Side-chain swaps in a minibinder for a histidine phosphatase family protein

The starting design is a helical minibinder of 65 residues that lays its second and third helices against a histidine phosphatase family protein from Actinomycetota.

Starting design: SREEEIRELVAAIRDIDDREGAVAAINRMAKEGVDADIIAILLQYLSLKHAGEEITDEELEELIR

Target: MGLLTLLRHGETDYNAKSLFQGRVDEPLNAVGEEQAKRAAASIGEVDRVITSPLQRAKKTAEAFGISADVDEQWIECNFGEWEGHPISSIDSDKWERYKTDLSYKPPGGESIQEVNQRVFASLDNLSIGEQEHLLVVTHTLPIKSAFHWVLGVEIPILRTRLSTASYTQIGFFGDERILLNFNVTS

A model of the two together, with the target as the first chain:
Amino acid sequence: MGLLTLLRHGETDYNAKSLFQGRVDEPLNAVGEEQAKRAAASIGEVDRVITSPLQRAKKTAEAFGISADVDEQWIECNFGEWEGHPISSIDSDKWERYKTDLSYKPPGGESIQEVNQRVFASLDNLSIGEQEHLLVVTHTLPIKSAFHWVLGVEIPILRTRLSTASYTQIGFFGDERILLNFNVTS
Amino acid sequence: SREEEIRELVAAIRDIDDREGAVAAINRMAKEGVDADIIAILLQYLSLKHAGEEITDEELEELIR
């Protein structure tokens, strides 16, 4: 069985303040650095590491002690003009539309559909060995795209909780893929 | 009713003690064509349970609405 582990980066100050983060390149805070160590201990040995280009993901990946390849397709959603503002400050109608209409996007940002397209492209092109453990360090929305990909349905996934430094695992059995676990914390 | 279906499926998942077994049930439900909105509710339910939260009946009703 090939194993894919998708790790959400550790906490940043934007997470702690409930701000839209997206492409804003915040570093891990002290809590996030500790989370990365505990996640690495919980996940254990990995054969290969891929990371989002953002520093919070790269720094989380460093806890695994092996070189990570950067894949731009795993970068967080671009939240455009929402970035840096409190999540609570967004017009409830716009927030609800973003959650239910995959094609809707924040001004200057990305839709969920656009995130899905680039994440699916990476996943469809993955070559994972029959006994290989691949780690991808990434963000909330790319991991939620992976739920859609593995389950094969369009789902309104935004309300599913994924904690900082939590991980999700997908097993590969020949041509079949199976969601094994998600939102595992350590 | 749709609400009754959601409650029955949440109950079925809640009764599975094994974390991976509960996730396997969601895989089967998706393959069997269970409505995507229901799959999202079940994933949200499990995400809270996996975070160590005891989910009250009141919290469950909020998930269903």

Residues numbered up to 65 here are the binder's, and higher numbers are the target's. On helix 2, Val23 rests on the target stretch from Leu179 to Phe182, while Arg19 and Asn27 form hydrogen bonds along it. On helix 3, Leu43 meets Thr160 and Phe182, and Gln44 lies against Arg159 and Thr160.

All structures and binding effects described are computed, not measured. Each mutant is made from the best design so far, called the parent.

Does the Gln44Lys + Ala51Tyr mutant bind less well than the parent? Yes, it is predicted to bind far less well. Lys44 keeps Arg159 but loses Thr160, Tyr51 finds no steady partner, and the salt bridge from Glu53 to Arg161 disappears. A positive charge beside two target arginines is a plausible liability.

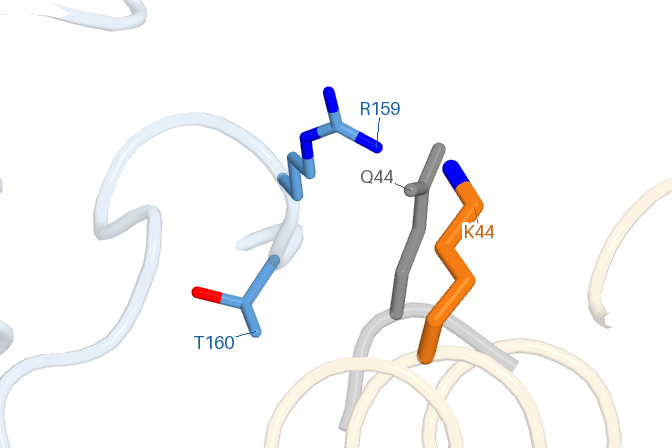
Gln44Lys, with the old side chain gray, the new one orange, and target Arg159 and Thr160 blue. Only one of the repeated predictions is pictured each time, with dashes for its possible hydrogen bonds; the text goes by what most predictions agree on, which may be fewer bonds.

With Ala36Gly + Leu43Tyr + Ala51Gln, is binding tightened or loosened? Greatly loosened, according to the prediction. Tyr43 leaves Thr160 to hydrogen-bond with the Leu179 backbone, and Gln51 bonds to the Thr185 backbone. However, the binder shifts, and Arg19 loses its bonds to Asn181 and Phe182. New contacts may not repay the disruption of old ones.

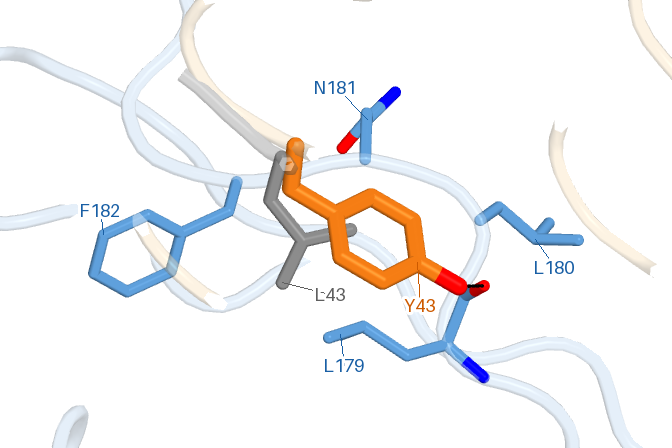
Leu43Tyr beside target Leu179 to Phe182, with the old binder overlaid on the new pose.

Is it true that Val23Ala + Lys31Gly + Leu43Gln would impair recognition of the target? True, predicted recognition is badly impaired. The mutant cannot be placed reliably, so its contacts are unknown. Val23 and Leu43 both cover target Phe182 in the parent, and shrinking one while making the other polar probably undermines that hydrophobic patch.

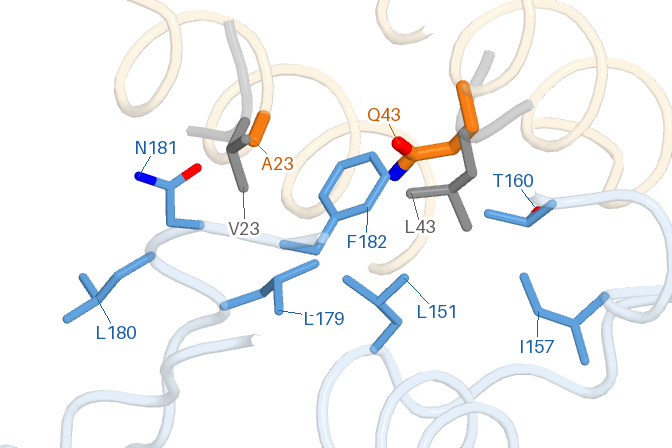
Leu43Gln and Val23Ala laid onto the earlier pose, near target Thr160, Leu179 and Phe182.

How would you describe the impact of Ala24Tyr + Ala40Gly + Gln44Glu on binding? It is predicted to be positive, and this mutant becomes the parent. Tyr24 reaches target Ile178, where alanine had no steady contact. Gly40 gives up Pro156, while Glu44 forms salt bridges with Arg159 and Arg161. Binder Asp37, Ile41 and Leu63 also engage Arg159. Charge pairing likely helps, though no swap can be credited alone.

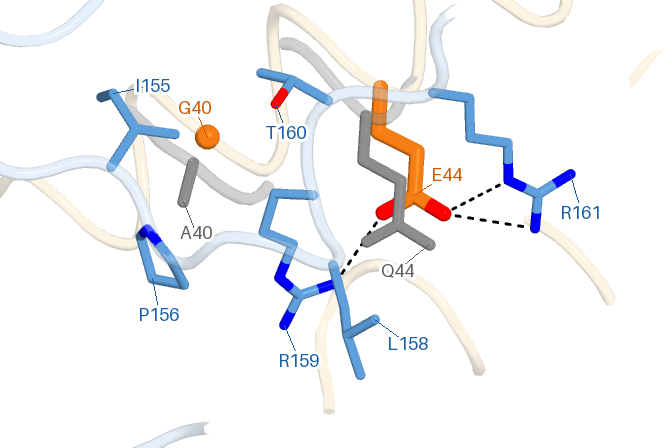
Gln44Glu and Ala40Gly with target Pro156, Arg159 and Arg161.

Does Arg19Met + Leu43Tyr bind less well than this parent? Yes, far less well in the prediction, with no dependable placement on the target. Methionine cannot reproduce the side-chain hydrogen bonds from Arg19 to Asn181 and Phe182, and tyrosine may be too bulky for the space by Thr160 and Phe182.

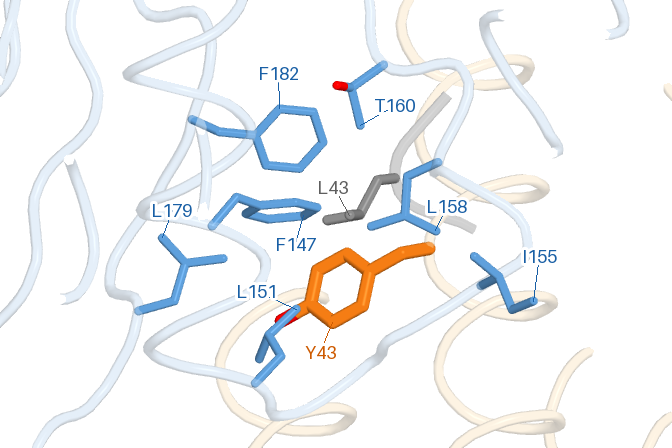
Leu43Tyr among target Phe147, Thr160, Leu179 and Phe182.

Does Glu20Ala + Asn27Leu + Ala30Leu tighten or loosen binding? Modelled binding is much looser. Position 20 only grazes the target either way, and Leu30 adds Val153 to its Leu151 contact. Leu27, though, cannot make asparagine's hydrogen bond to the Leu179 backbone, and Tyr24 comes off Ile178. Those losses may outweigh the added hydrophobic contact.

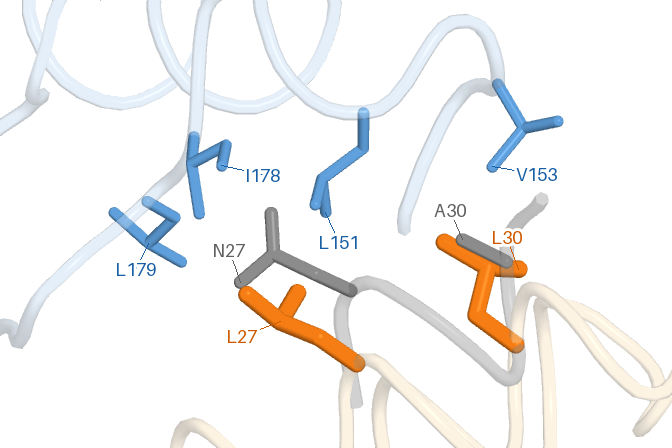
Asn27Leu and Ala30Leu with target Leu151, Val153, Ile178 and Leu179.

Is it true that Ala36Pro + Asp37Glu would impair recognition? Not true; predicted recognition stays about level, and the parent is kept. Proline sits against target Val153 as alanine does, and glutamate preserves aspartate's salt bridge with Arg159, so both seem to do the same jobs.

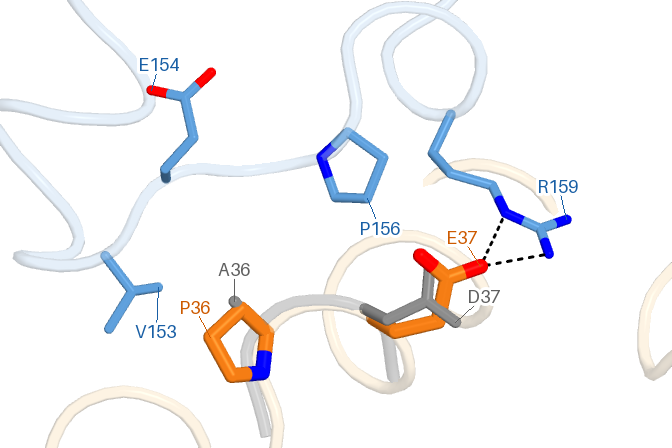
Ala36Pro and Asp37Glu near target Val153, Pro156 and Arg159.

What impact does Ala36Leu have on binding? A strongly negative one is predicted. Leucine still touches target Val153, but the binder moves, losing the salt bridge from Asp37 to Arg159 and the contacts of Ile39 with Ile155 and Ile41 with Arg159. Since compact proline is tolerated, the likely problem is size.

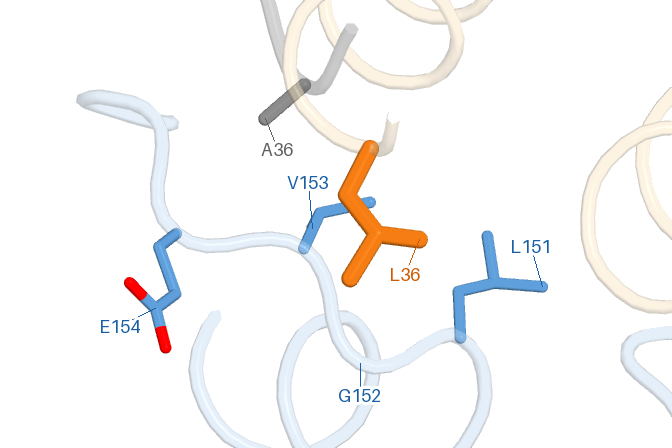
Ala36Leu beside target Leu151 to Glu154.

Does the Val23Phe mutant bind less well than the parent? No, it is predicted to bind better, and it becomes the parent. The ring keeps valine's contacts from Leu180 to Phe182, while Leu43 takes over Leu179 and Glu44 gains a bond to the Arg161 backbone. Arg19 loses its hydrogen bonds, so the larger hydrophobic surface apparently more than compensates.

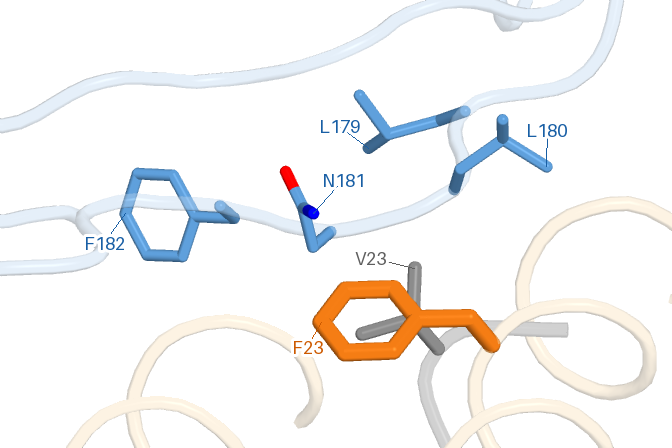
Val23Phe with target Leu179, Leu180, Asn181 and Phe182.

With Val10Ala + Arg19Val + Asn27Thr, is binding tightened or loosened? Sharply loosened, as computed. Position 10 has no steady target contact, and Arg19 has only glancing ones to lose. Thr27 keeps Leu151 but loses Ile178 and Leu179, hydrogen bond included, and Leu43 parts from Thr160 and Leu179. A poorer hold on the target strand is the likely cost.

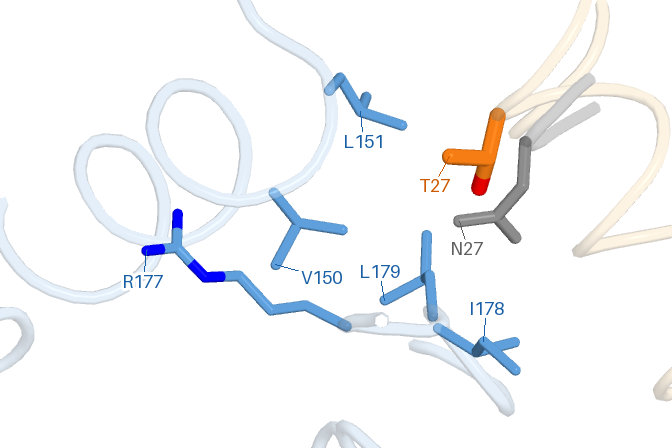
Asn27Thr near target Leu151, Ile178 and Leu179.

Would Phe23Val + Asn27Glu + Gly40Ala impair recognition? Yes, a severe impairment is predicted. Two swaps restore starting residues, one undoing the favorable Phe23. Glu27 keeps asparagine's neighbors but not its bond to the Leu179 backbone, perhaps because a carboxylate cannot donate a hydrogen bond. Tyr24 also loses Ile178, and Asp37 loses Arg159.

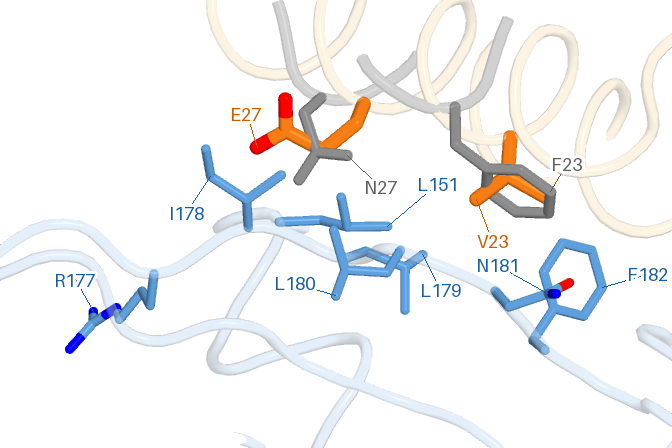
Asn27Glu and Phe23Val with target Leu151 and Arg177 to Phe182.

How would you describe the impact of Asn27Thr alone? Negative, by the prediction. Threonine here retains the hydrogen bond to the Leu179 backbone but no longer nestles against that residue, although Phe23 now does. The bond alone seems insufficient, and the branched side chain may fit less well than asparagine.

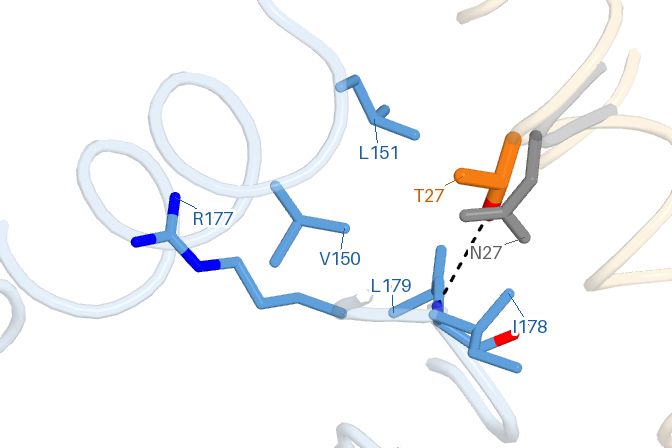
Asn27Thr with target Val150, Leu151 and Arg177 to Leu179.

Does Gly40Asn + Leu43Phe bind less well than the parent? Yes, it is expected to bind far less well. Asn40 reaches Leu158 and Phe182, whereas glycine hardly meets the target. Phe43 loses Thr160, however, and Ala36, Ile41 and Glu44 each give up a contact. The added bulk may keep helix 3 from seating properly.

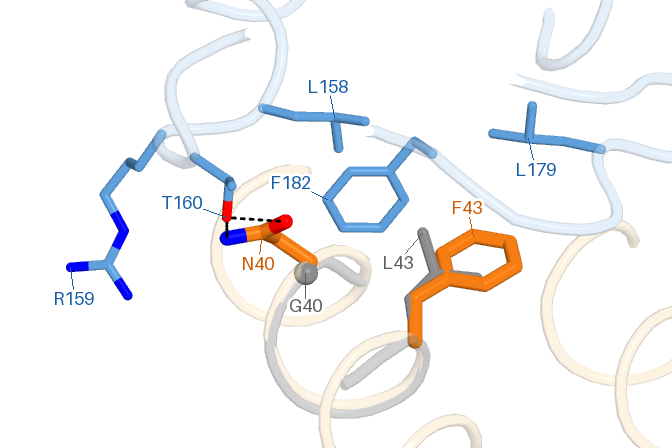
Leu43Phe and Gly40Asn near target Leu158, Thr160 and Phe182, with the old binder overlaid on the new pose.

With Asn27Thr + Leu43Met, is binding tightened or loosened? Seemingly neither, in the prediction, so the parent stays. Thr27 behaves as it does alone, while Met43 keeps leucine's partners and adds target Phe147. Because Asn27Thr by itself is a setback, methionine appears to make up the difference.

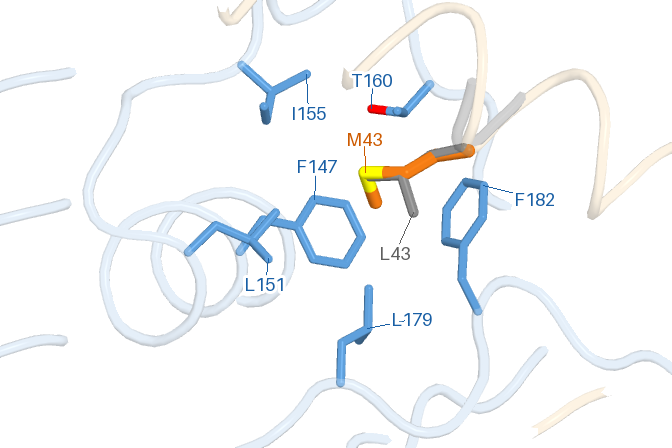
Leu43Met among target Phe147, Thr160, Leu179 and Phe182.

Is it true that Arg19Val + His50Arg would impair recognition? Not true; modelled recognition is roughly unchanged, and neither swap is kept. Val19 gives up only marginal contacts. Arg50, replacing a histidine that just brushes target Val184, leans on that residue and bonds to the backbones of Phe182 and Asn183, without evident net benefit.

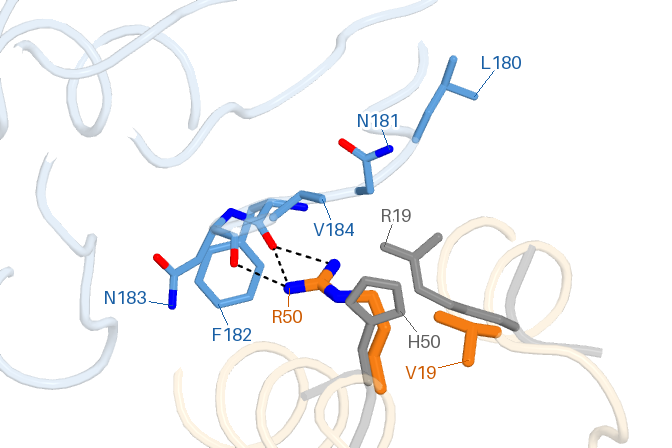
His50Arg and Arg19Val along target Leu180 to Val184.

What is the impact of Tyr24Leu + Ala30Trp + Lys31Tyr on binding? The computed impact is strongly negative, and no trustworthy complex emerges. In the parent, Tyr24 covers Ile178 and Leu180, and little Ala30 already touches Leu151. Tryptophan might crowd that spot, but without new contacts to inspect, the cause remains uncertain.

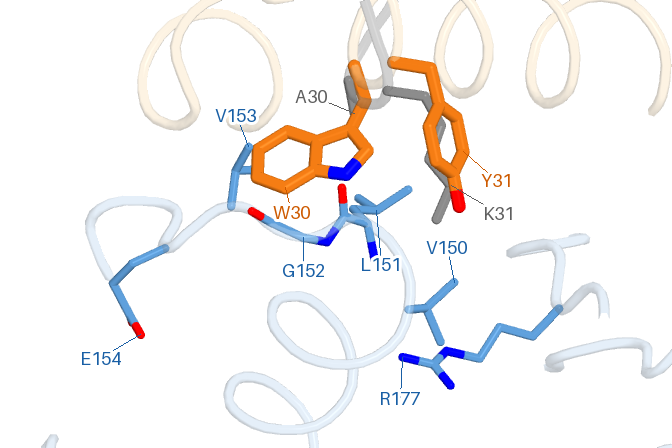
Ala30Trp and Lys31Tyr laid onto the earlier pose, near target Val150, Leu151 and Arg177.

Does Glu20Gln + Leu43Met bind less well than the parent? No, predicted binding improves, making this the new parent. Gln20 merely skims Leu180, where glutamate has no steady contact. Met43 again adds Phe147 to Thr160, Leu179 and Phe182. Its earlier showing alongside Thr27 suggests that methionine drives the gain, perhaps by reaching farther than leucine without the rigidity of a ring.

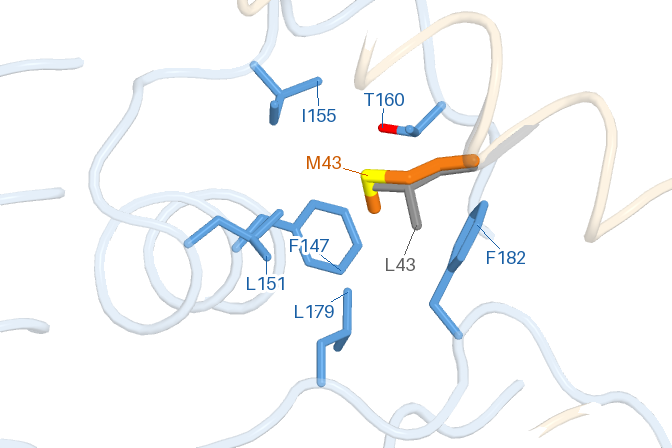
Leu43Met with target Phe147, Leu151, Thr160, Leu179 and Phe182.

With Glu32Gln + Ile41Thr + His50Arg, is binding tightened or loosened? Loosened, going by the prediction. Positions 32 and 50 make no steady target contact before or after. Thr41 trades isoleucine's packing against Arg159 for a hydrogen bond, and Asp37 leaves Pro156. That may be a poor exchange, but other contacts are gained, so the explanation is incomplete.

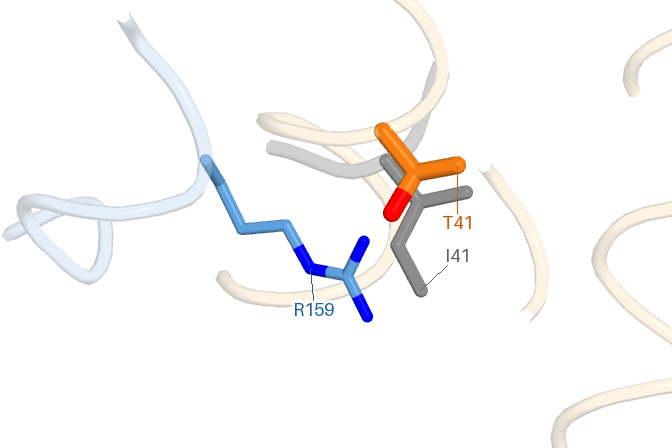
Ile41Thr beside target Arg159.

The best design overall carries Glu20Gln + Val23Phe + Ala24Tyr + Ala40Gly + Leu43Met + Gln44Glu. It is predicted to bind far better than the start, with a confidently modelled interface.

Final design: SREEEIRELVAAIRDIDDRQGAFYAINRMAKEGVDADIIGILMEYLSLKHAGEEITDEELEELIR

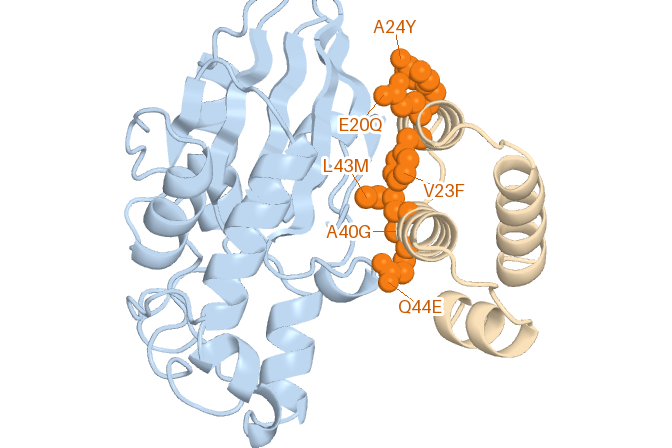
The whole final complex, with the target pale blue, the binder pale orange, and side chains that differ from the start as orange spheres.

Against this target, the predictions favor a hydrophobic center with well-matched polar contacts around it. On binder helix 2, they favor phenylalanine at 23 over target Leu179 to Phe182, and asparagine at 27 to both touch Leu179 and bond to its backbone. On helix 3, they favor flexible, nonpolar methionine at 43, reaching Phe147, and acidic residues at 37 and 44 facing Arg159 and Arg161. Tyr24 against Ile178, Gly40, and Ile41 against Arg159 belong to the favored arrangement, though none is tested alone.

The clearest things to avoid are leucine's bulk at 36 and threonine at 27. On the less direct evidence of combined swaps, the predictions also disfavor a positive charge at 44, rings or glutamine at 43, leucine or glutamate at 27, and larger side chains at 30 and 40.